# Side-chain changes in a minibinder against a Sinorhizobium ArsR/SmtB family transcription factor

The binder covers a surface of this transcription factor made of helices, neighbouring strands and connecting loops, where arginines and glutamines lie among small nonpolar patches. All structures and outcomes here are computed by structure prediction, and none is measured.

Target sequence: METSFDVGHASHALGAMAHAHRLLILELLLEREWSVGTLAVRVGLRQATLSQHLAKLRVAGVVQYRREAQTVLYSCRSDFVVRIMDALKKTSMRRC

Starting binder, 63 residues: SLKEEILARLKELHGDDLPGGIDEFMYFVYNAKKKAKSEEDLLKMIEEYLEDAEEAKKEIENQ

Initially, the binder's second helix lies against target Val36, Arg58 and the strands, while its third runs past Arg46, Gln47 and Gln52. Each design modifies the template, the best design so far. Changed residues always belong to the binder, and their contact partners to the target.

## 1. Position 53

Alanine 53 to glycine alters a third-helix residue whose backbone hydrogen-bonds to Gln52. Carrying it, the binder forms a stronger predicted interaction than the template. The bond persists and binder Pro19 loses contact with Ser51, so the contacts do not explain the gain. Gly53 is carried forward.

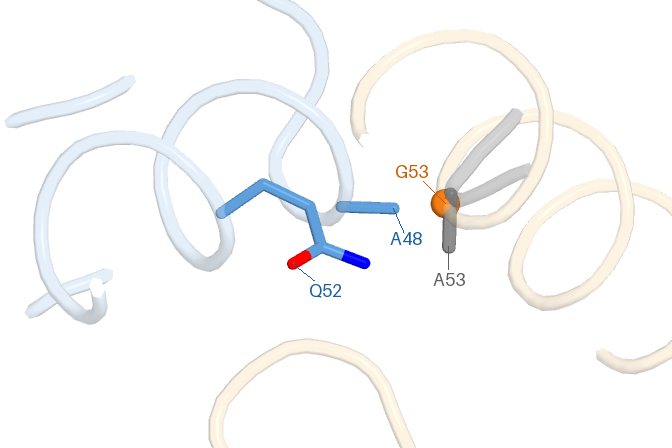
Alanine 53 to glycine near target Ala48 and Gln52, with the old side chain gray, the new orange and target residues blue. Throughout, dashed lines are the polar contacts of just the one model drawn; a bond that most other predictions lack is treated as absent in the text.

## 2. Positions 28, 49 and 52

The changes are phenylalanine 28 to alanine, tyrosine 49 to phenylalanine and aspartate 52 to alanine. Both rings touch Gln47, Tyr49 also meets Ala48, and Asp52 forms a salt bridge with Arg46. Predicted binding is greatly weakened relative to the template. No reliable pose emerges, perhaps because a ring, a hydroxyl and a charge disappear together.

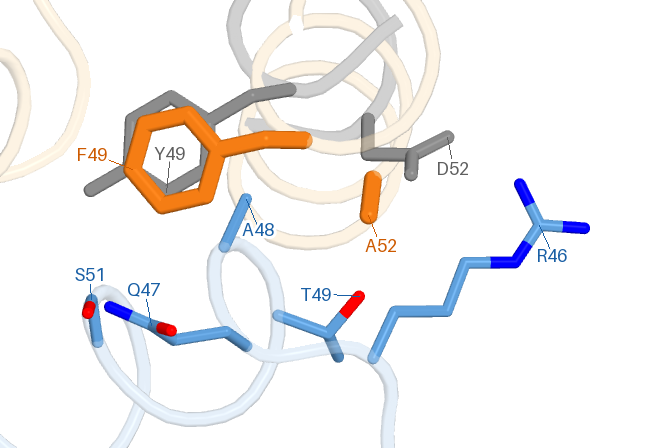
Tyrosine 49 to phenylalanine and aspartate 52 to alanine, overlaid on the template pose near target Arg46, Gln47 and Ala48.

## 3. Positions 53, 56 and 57

This design combines glycine 53 to aspartate, alanine 56 to glycine and lysine 57 to methionine. Gly53 bonds to Gln52, Ala56 rests against Thr49 and Gln52, and Lys57 grazes Gln52. With these changes, the binder is expected to bind much worse. Its placement is uncertain, and no single change can be blamed.

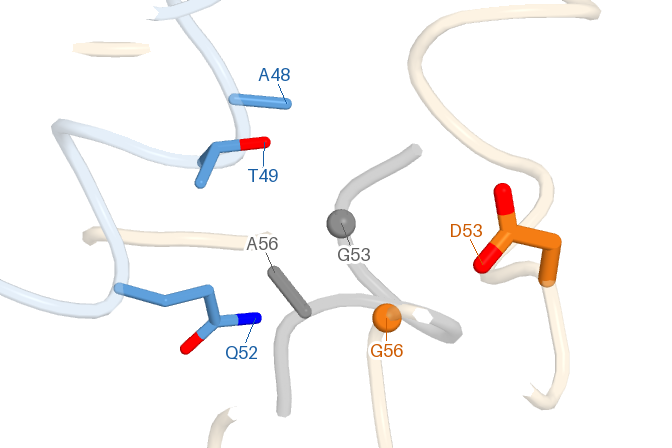
Alanine 56 to glycine and glycine 53 to aspartate, overlaid on the template pose near target Thr49 and Gln52.

## 4. Position 24

Glutamate 24 to aspartate shortens a second-helix residue that touches Val36 and Val72, hydrogen-bonds to Ser51 and Tyr74, and pairs with Arg58. Predicted binding moves in neither direction appreciably. Asp24 keeps both hydrogen bonds but loses the valines and the salt bridge. New backbone-mediated bonds, from Asp24 to Gln47 and binder Gly20 to Arg58, may compensate. The template is retained.

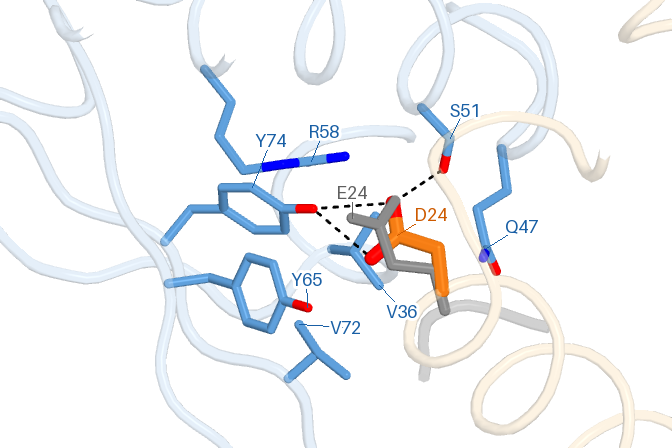
Glutamate 24 to aspartate among target Ser51, Arg58 and Tyr74.

## 5. Positions 27, 53 and 63

Tyrosine 27 to leucine accompanies glycine 53 to methionine and glutamine 63 to glutamate. Tyr27 contacts Val36, Gln47 and Thr71 and bonds to the Gly37 backbone; Gly53 bonds to Gln52, and Gln63 to His19. The template is predicted to remain by far the better binder. The pose shifts: Leu27 reaches only Gln70, Met53 adds Ala48 and Ser51, and Glu63 keeps His19. Despite some new contacts elsewhere, binder Glu24 loses Arg58 and Val72, which may contribute.

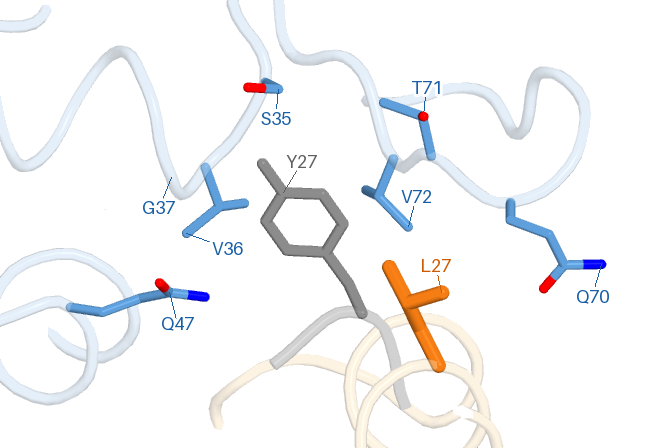
Tyrosine 27 to leucine near target Val36, Gly37 and Gln70.

## 6. Positions 27 and 49

Tyrosine 27 to leucine and tyrosine 49 to glutamine replace two rings that touch Gln47. Carrying both, the binder forms a far weaker modelled interaction than the template. It has no dependable placement, possibly because both helices lose packing surface at once.

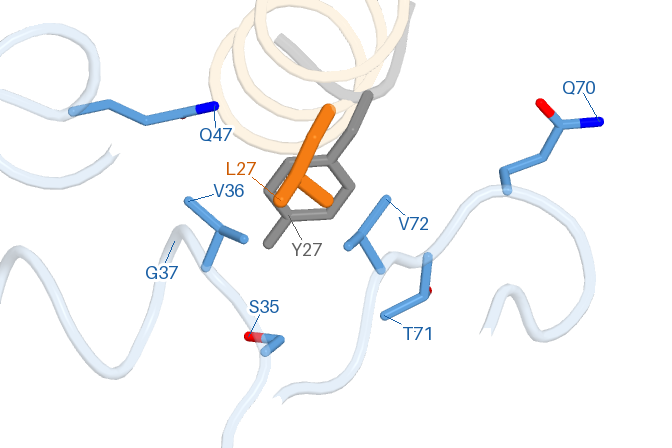
Tyrosine 27 to leucine, overlaid on the template pose near target Val36, Gly37 and Gln47.

## 7. Positions 56 and 57

Alanine 56 to valine and lysine 57 to aspartate alter two neighbours of Gln52, the first also touching Thr49. The binding prediction is sharply weakened. Val56 keeps both contacts and Asp57 hydrogen-bonds to Gln52, but binder Ile60 loses that residue. Valine's bulk or its poorer fit to a helix may matter, though the contacts leave this unresolved.

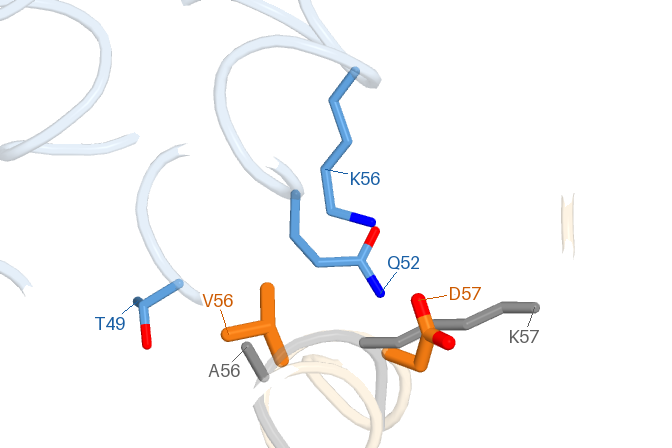
Alanine 56 to valine and lysine 57 to aspartate beside target Thr49, Gln52 and Lys56.

## 8. Position 24

Glutamate 24 to isoleucine replaces the carboxylate that engages Ser51, Arg58 and Tyr74. With isoleucine, the binder is predicted to bind much worse. Ile24 still touches Val36, Val72 and Tyr74 but makes no polar bonds, and binder Tyr27 and Phe28 lose Gln47. Nonpolar contact alone appears insufficient here.

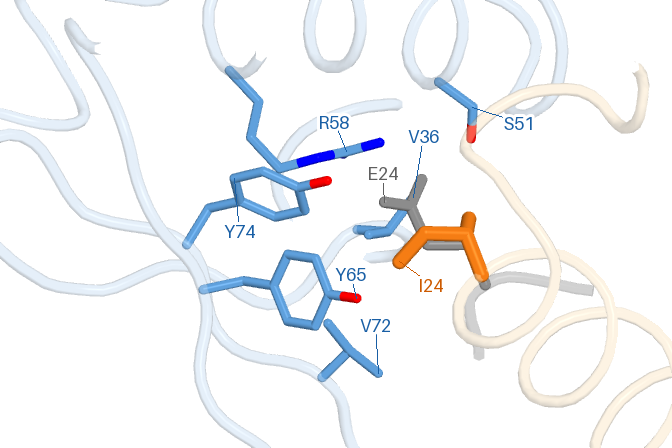
Glutamate 24 to isoleucine among target Val36, Arg58, Val72 and Tyr74.

## 9. Positions 20 and 52

The changes are glycine 20 to lysine, at a residue brushing Ser51 and Arg58, and aspartate 52 to glutamine, at the partner of Arg46. Computed binding moves steeply downward. The pose is unresolved. Adding a positive charge near one arginine and removing a negative charge near another could both be unfavorable.

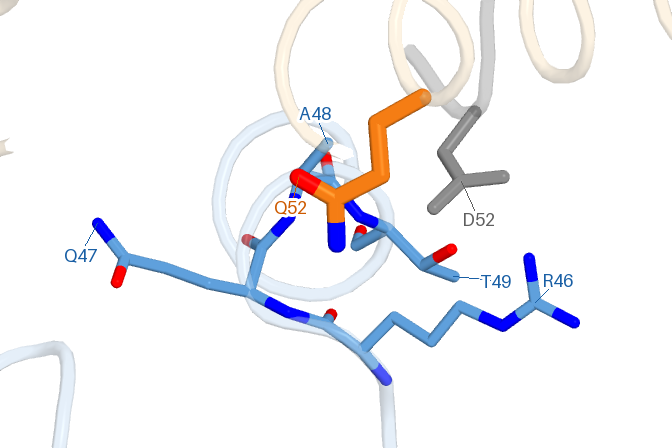
Aspartate 52 to glutamine, overlaid on the template pose near target Arg46.

## 10. Position 24

Glutamate 24 to valine puts a short, branched group where the acid bonds to Ser51, Arg58 and Tyr74. In the prediction, the template remains the better binder by a wide margin. No trustworthy pose results. As with isoleucine, the missing carboxylate is the likely cause.

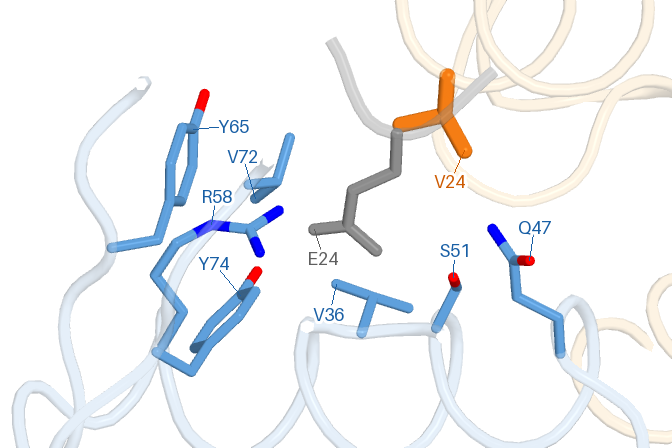
Glutamate 24 to valine, overlaid on the template pose near target Ser51, Arg58 and Tyr74.

## 11. Positions 19, 20 and 27

This design makes proline 19 to glutamate, glycine 20 to proline and tyrosine 27 to methionine. Pro19 touches Ala48 and Gln52, Gly20 skims Ser51 and Arg58, and Tyr27 spans Val36, Gly37, Gln47 and Thr71. Carrying all three, the binder forms a stronger predicted interaction than the template.

Glu19 only grazes Tyr65 and Arg67, Pro20 rests against Arg58 and Tyr65, and Met27 retains Val36 and Thr71. Binder Asp17 gains a salt bridge with Arg58, while Gly53 loses its bond to Gln52 and Glu24 its packing against Tyr74. Closer engagement of Arg58 may outweigh these losses, but credit cannot be divided. All three changes enter the template.

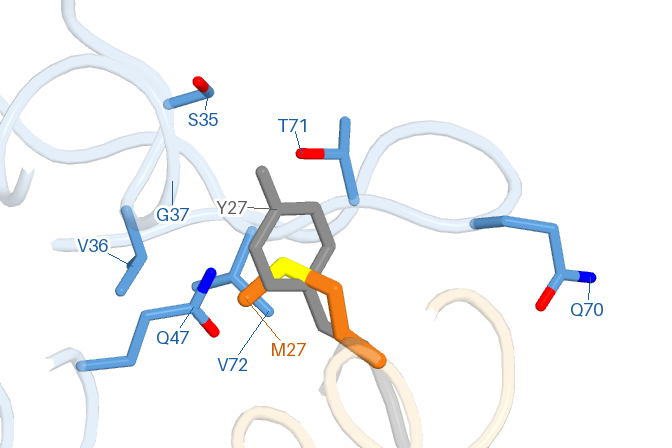
Tyrosine 27 to methionine near target Val36, Gly37 and Thr71.

## 12. Positions 14, 17 and 56

Histidine 14 to tyrosine joins aspartate 17 to valine and alanine 56 to glycine. His14, in the first helix, lightly touches Ser51, Gln52 and Arg58; the loop residue Asp17 pairs with Arg58; Ala56 meets Thr49 and Gln52. Predicted binding is greatly weakened relative to the template. The binder cannot be placed reliably, plausibly because it gives up a salt bridge and the alanine's methyl group.

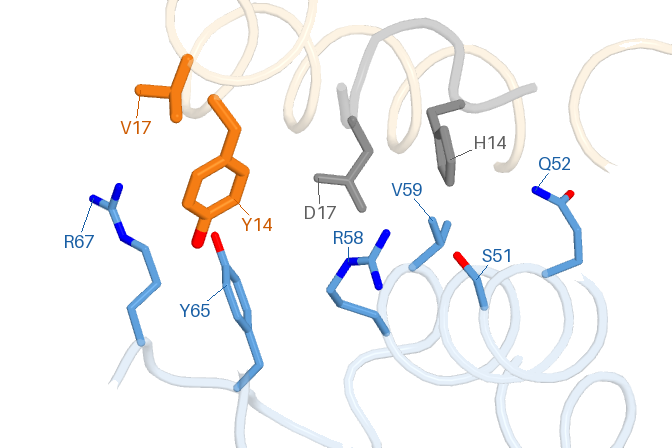
Histidine 14 to tyrosine and aspartate 17 to valine, overlaid on the template pose near target Ser51, Arg58 and Val59.

## 13. Position 49

Tyrosine 49 to phenylalanine removes only the hydroxyl from a ring lying against Gln47 and Ala48. Without it, the binder is expected to bind far worse. The pose moves, Phe49 has no stable contact, and binder Glu24, Met27 and Tyr30 lose Val72, Thr71 and Gln70, respectively. The hydroxyl seems important, although no hydrogen bond to the target accounts for this.

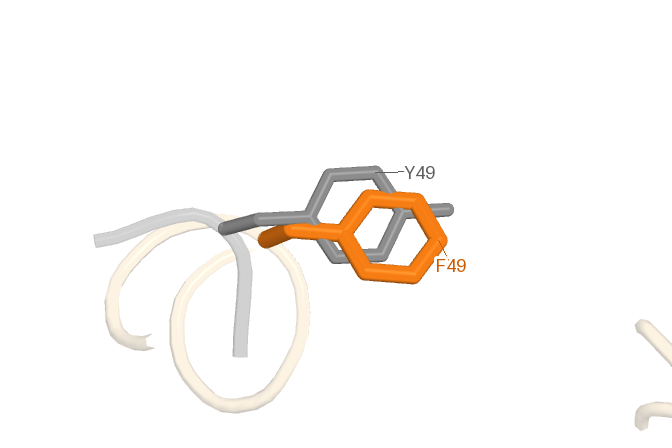
Tyrosine 49 to phenylalanine, with the old binder overlaid on the new pose and no target residue close enough to draw.

## 14. Position 27

Methionine 27 to isoleucine alters the residue lying against Val36 and Thr71. The computed effect on binding is strongly downward. No pose is well supported. Branching close to the backbone may suit this site less than methionine's flexible reach.

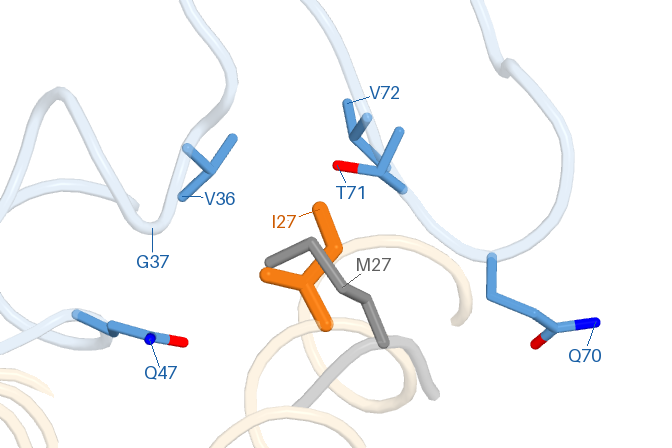
Methionine 27 to isoleucine, overlaid on the template pose near target Val36 and Thr71.

## 15. Position 24

Glutamate 24 to aspartate returns in the current template, where the glutamate contacts Val36, Ser51, Arg58, Val72 and Tyr74. The template is predicted to be the better binder. Asp24 again keeps Ser51 and Tyr74 and loses Arg58 and the valines, but now the pose shifts and the backbone bonds of design 4 do not appear. Tolerance of the shorter acid apparently depends on its surroundings.

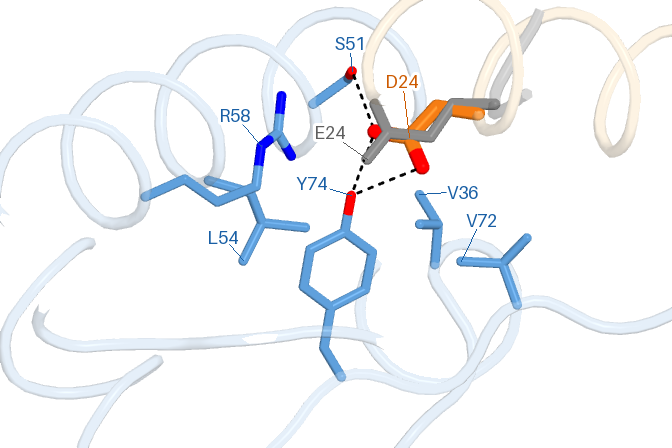
Glutamate 24 to aspartate near target Val36, Ser51, Arg58 and Tyr74.

## 16. Position 56

Alanine 56 to asparagine enlarges the residue facing Thr49 and Gln52. Carrying it, the binder forms a much weaker predicted interaction than the template. Its position is undetermined. Together with the glycine and valine designs, this suggests a close fit that suits a helix-favoring methyl group.

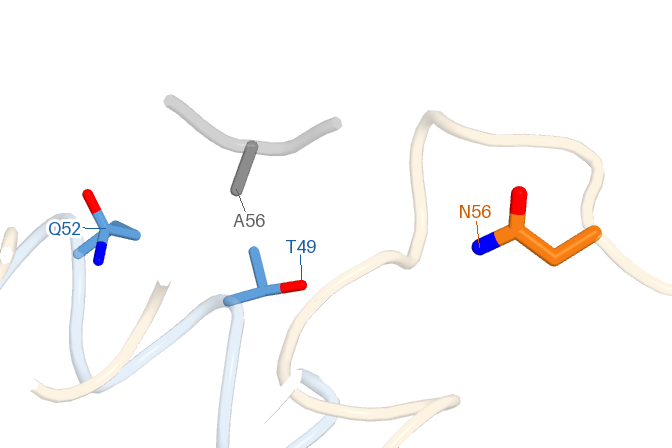
Alanine 56 to asparagine, overlaid on the template pose near target Thr49 and Gln52.

## 17. Positions 17, 20 and 60

The changes are aspartate 17 to lysine, proline 20 to aspartate and isoleucine 60 to lysine. Asp17 pairs with Arg58, Pro20 touches Arg58 and Tyr65, and Ile60 lies against Gln52, His53 and Lys56. Modelled binding is severely weakened. No credible pose is found. Both new lysines would face positive target residues, so repulsion is plausible.

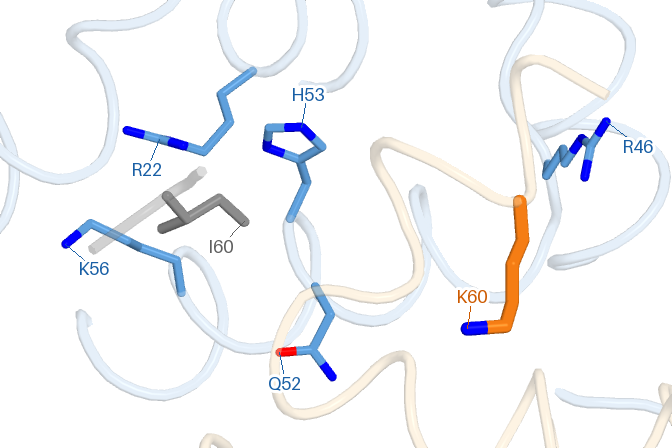
Isoleucine 60 to lysine, overlaid on the template pose near target Gln52, His53 and Lys56.

## 18. Position 52

Aspartate 52 to histidine replaces an acid paired with Arg46. With histidine, the binder is predicted to bind much worse. The complex has no reliable arrangement. The design probably misses the negative charge, which the alanine and glutamine variants also lack.

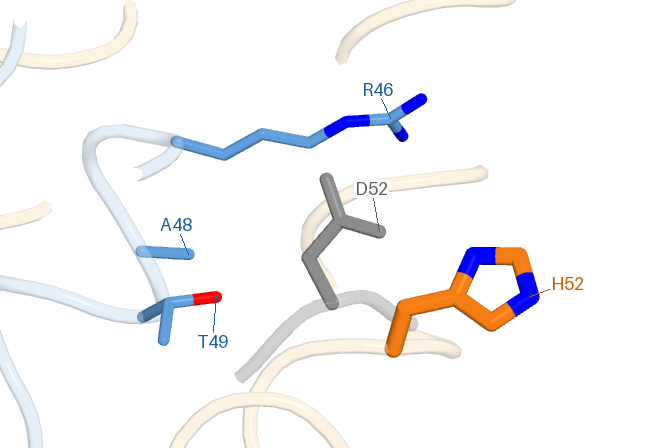
Aspartate 52 to histidine, overlaid on the template pose near target Arg46.

## 19. Positions 14 and 27

Histidine 14 to tyrosine is paired with methionine 27 to glutamate. His14 has only marginal contact with Ser51, Gln52 and Arg58, while Met27 touches Val36 and Thr71. Predicted binding moves upward.

Tyr14 hydrogen-bonds to Ser51 and rests against Ala55. Glu27 keeps Thr71 and bonds to the backbone of Gly37 and Val72, and binder Glu24 regains its packing against Tyr74. The added hydrogen bonds probably help, though neither change is tested alone. Both are kept.

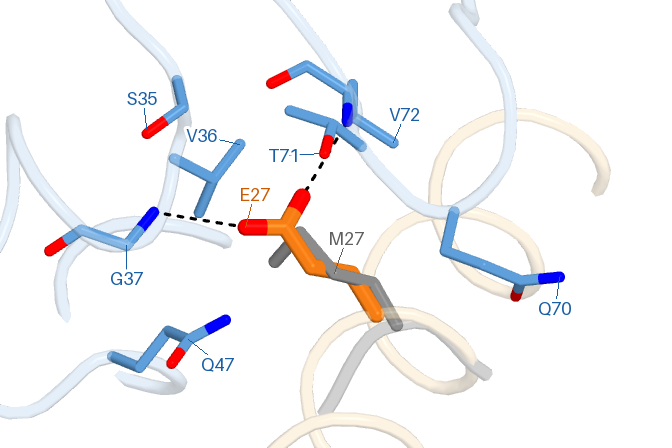
Methionine 27 to glutamate near target Gly37, Thr71 and Val72.

## What the predictions favor

Design 19 is the best overall, with a confidently modelled interface and far better predicted binding than the start. It carries Tyr14, Glu19, Pro20, Glu27 and Gly53.

Final binder: SLKEEILARLKELYGDDLEPGIDEFMEFVYNAKKKAKSEEDLLKMIEEYLEDGEEAKKEIENQ

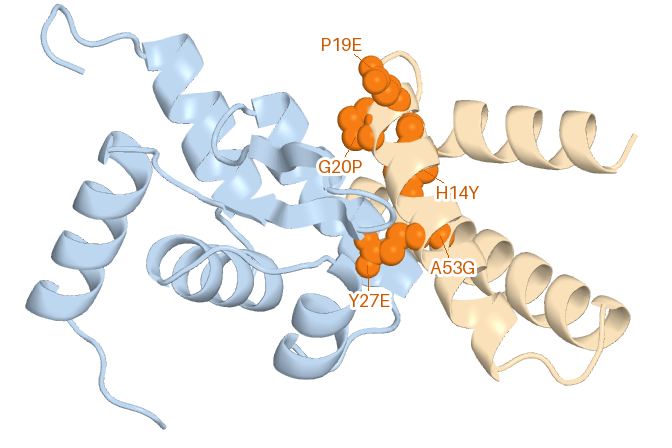
The final complex, with the target pale blue, the binder pale orange and side chains that differ from the start as orange spheres.

The predictions favor acids facing the target's arginines: binder Asp17 and Glu24 at Arg58, Asp23 at Arg67, and Glu48 and Asp52 at Arg46. Single changes support Glu24 and Asp52 most directly. Glutamate suits position 24 apparently because it reaches Arg58 while bonding to Ser51 and Tyr74 and covering two valines.

Along the third helix, they favor tyrosine at 49 against target Gln47 and Ala48, and small residues, Gly53 and Ala56, near target Gln52. Evidence from combined changes supports tyrosine at 14, proline at 20 and a long, flexible residue at 27, particularly a glutamate able to bond to the target's backbone.

The models disfavor nonpolar residues at 24, isoleucine at 27, loss of the hydroxyl at 49, loss of the acid at 52 and enlargement at 56. Less certainly, they also argue against leucine at 27 and lysines facing the target's basic residues.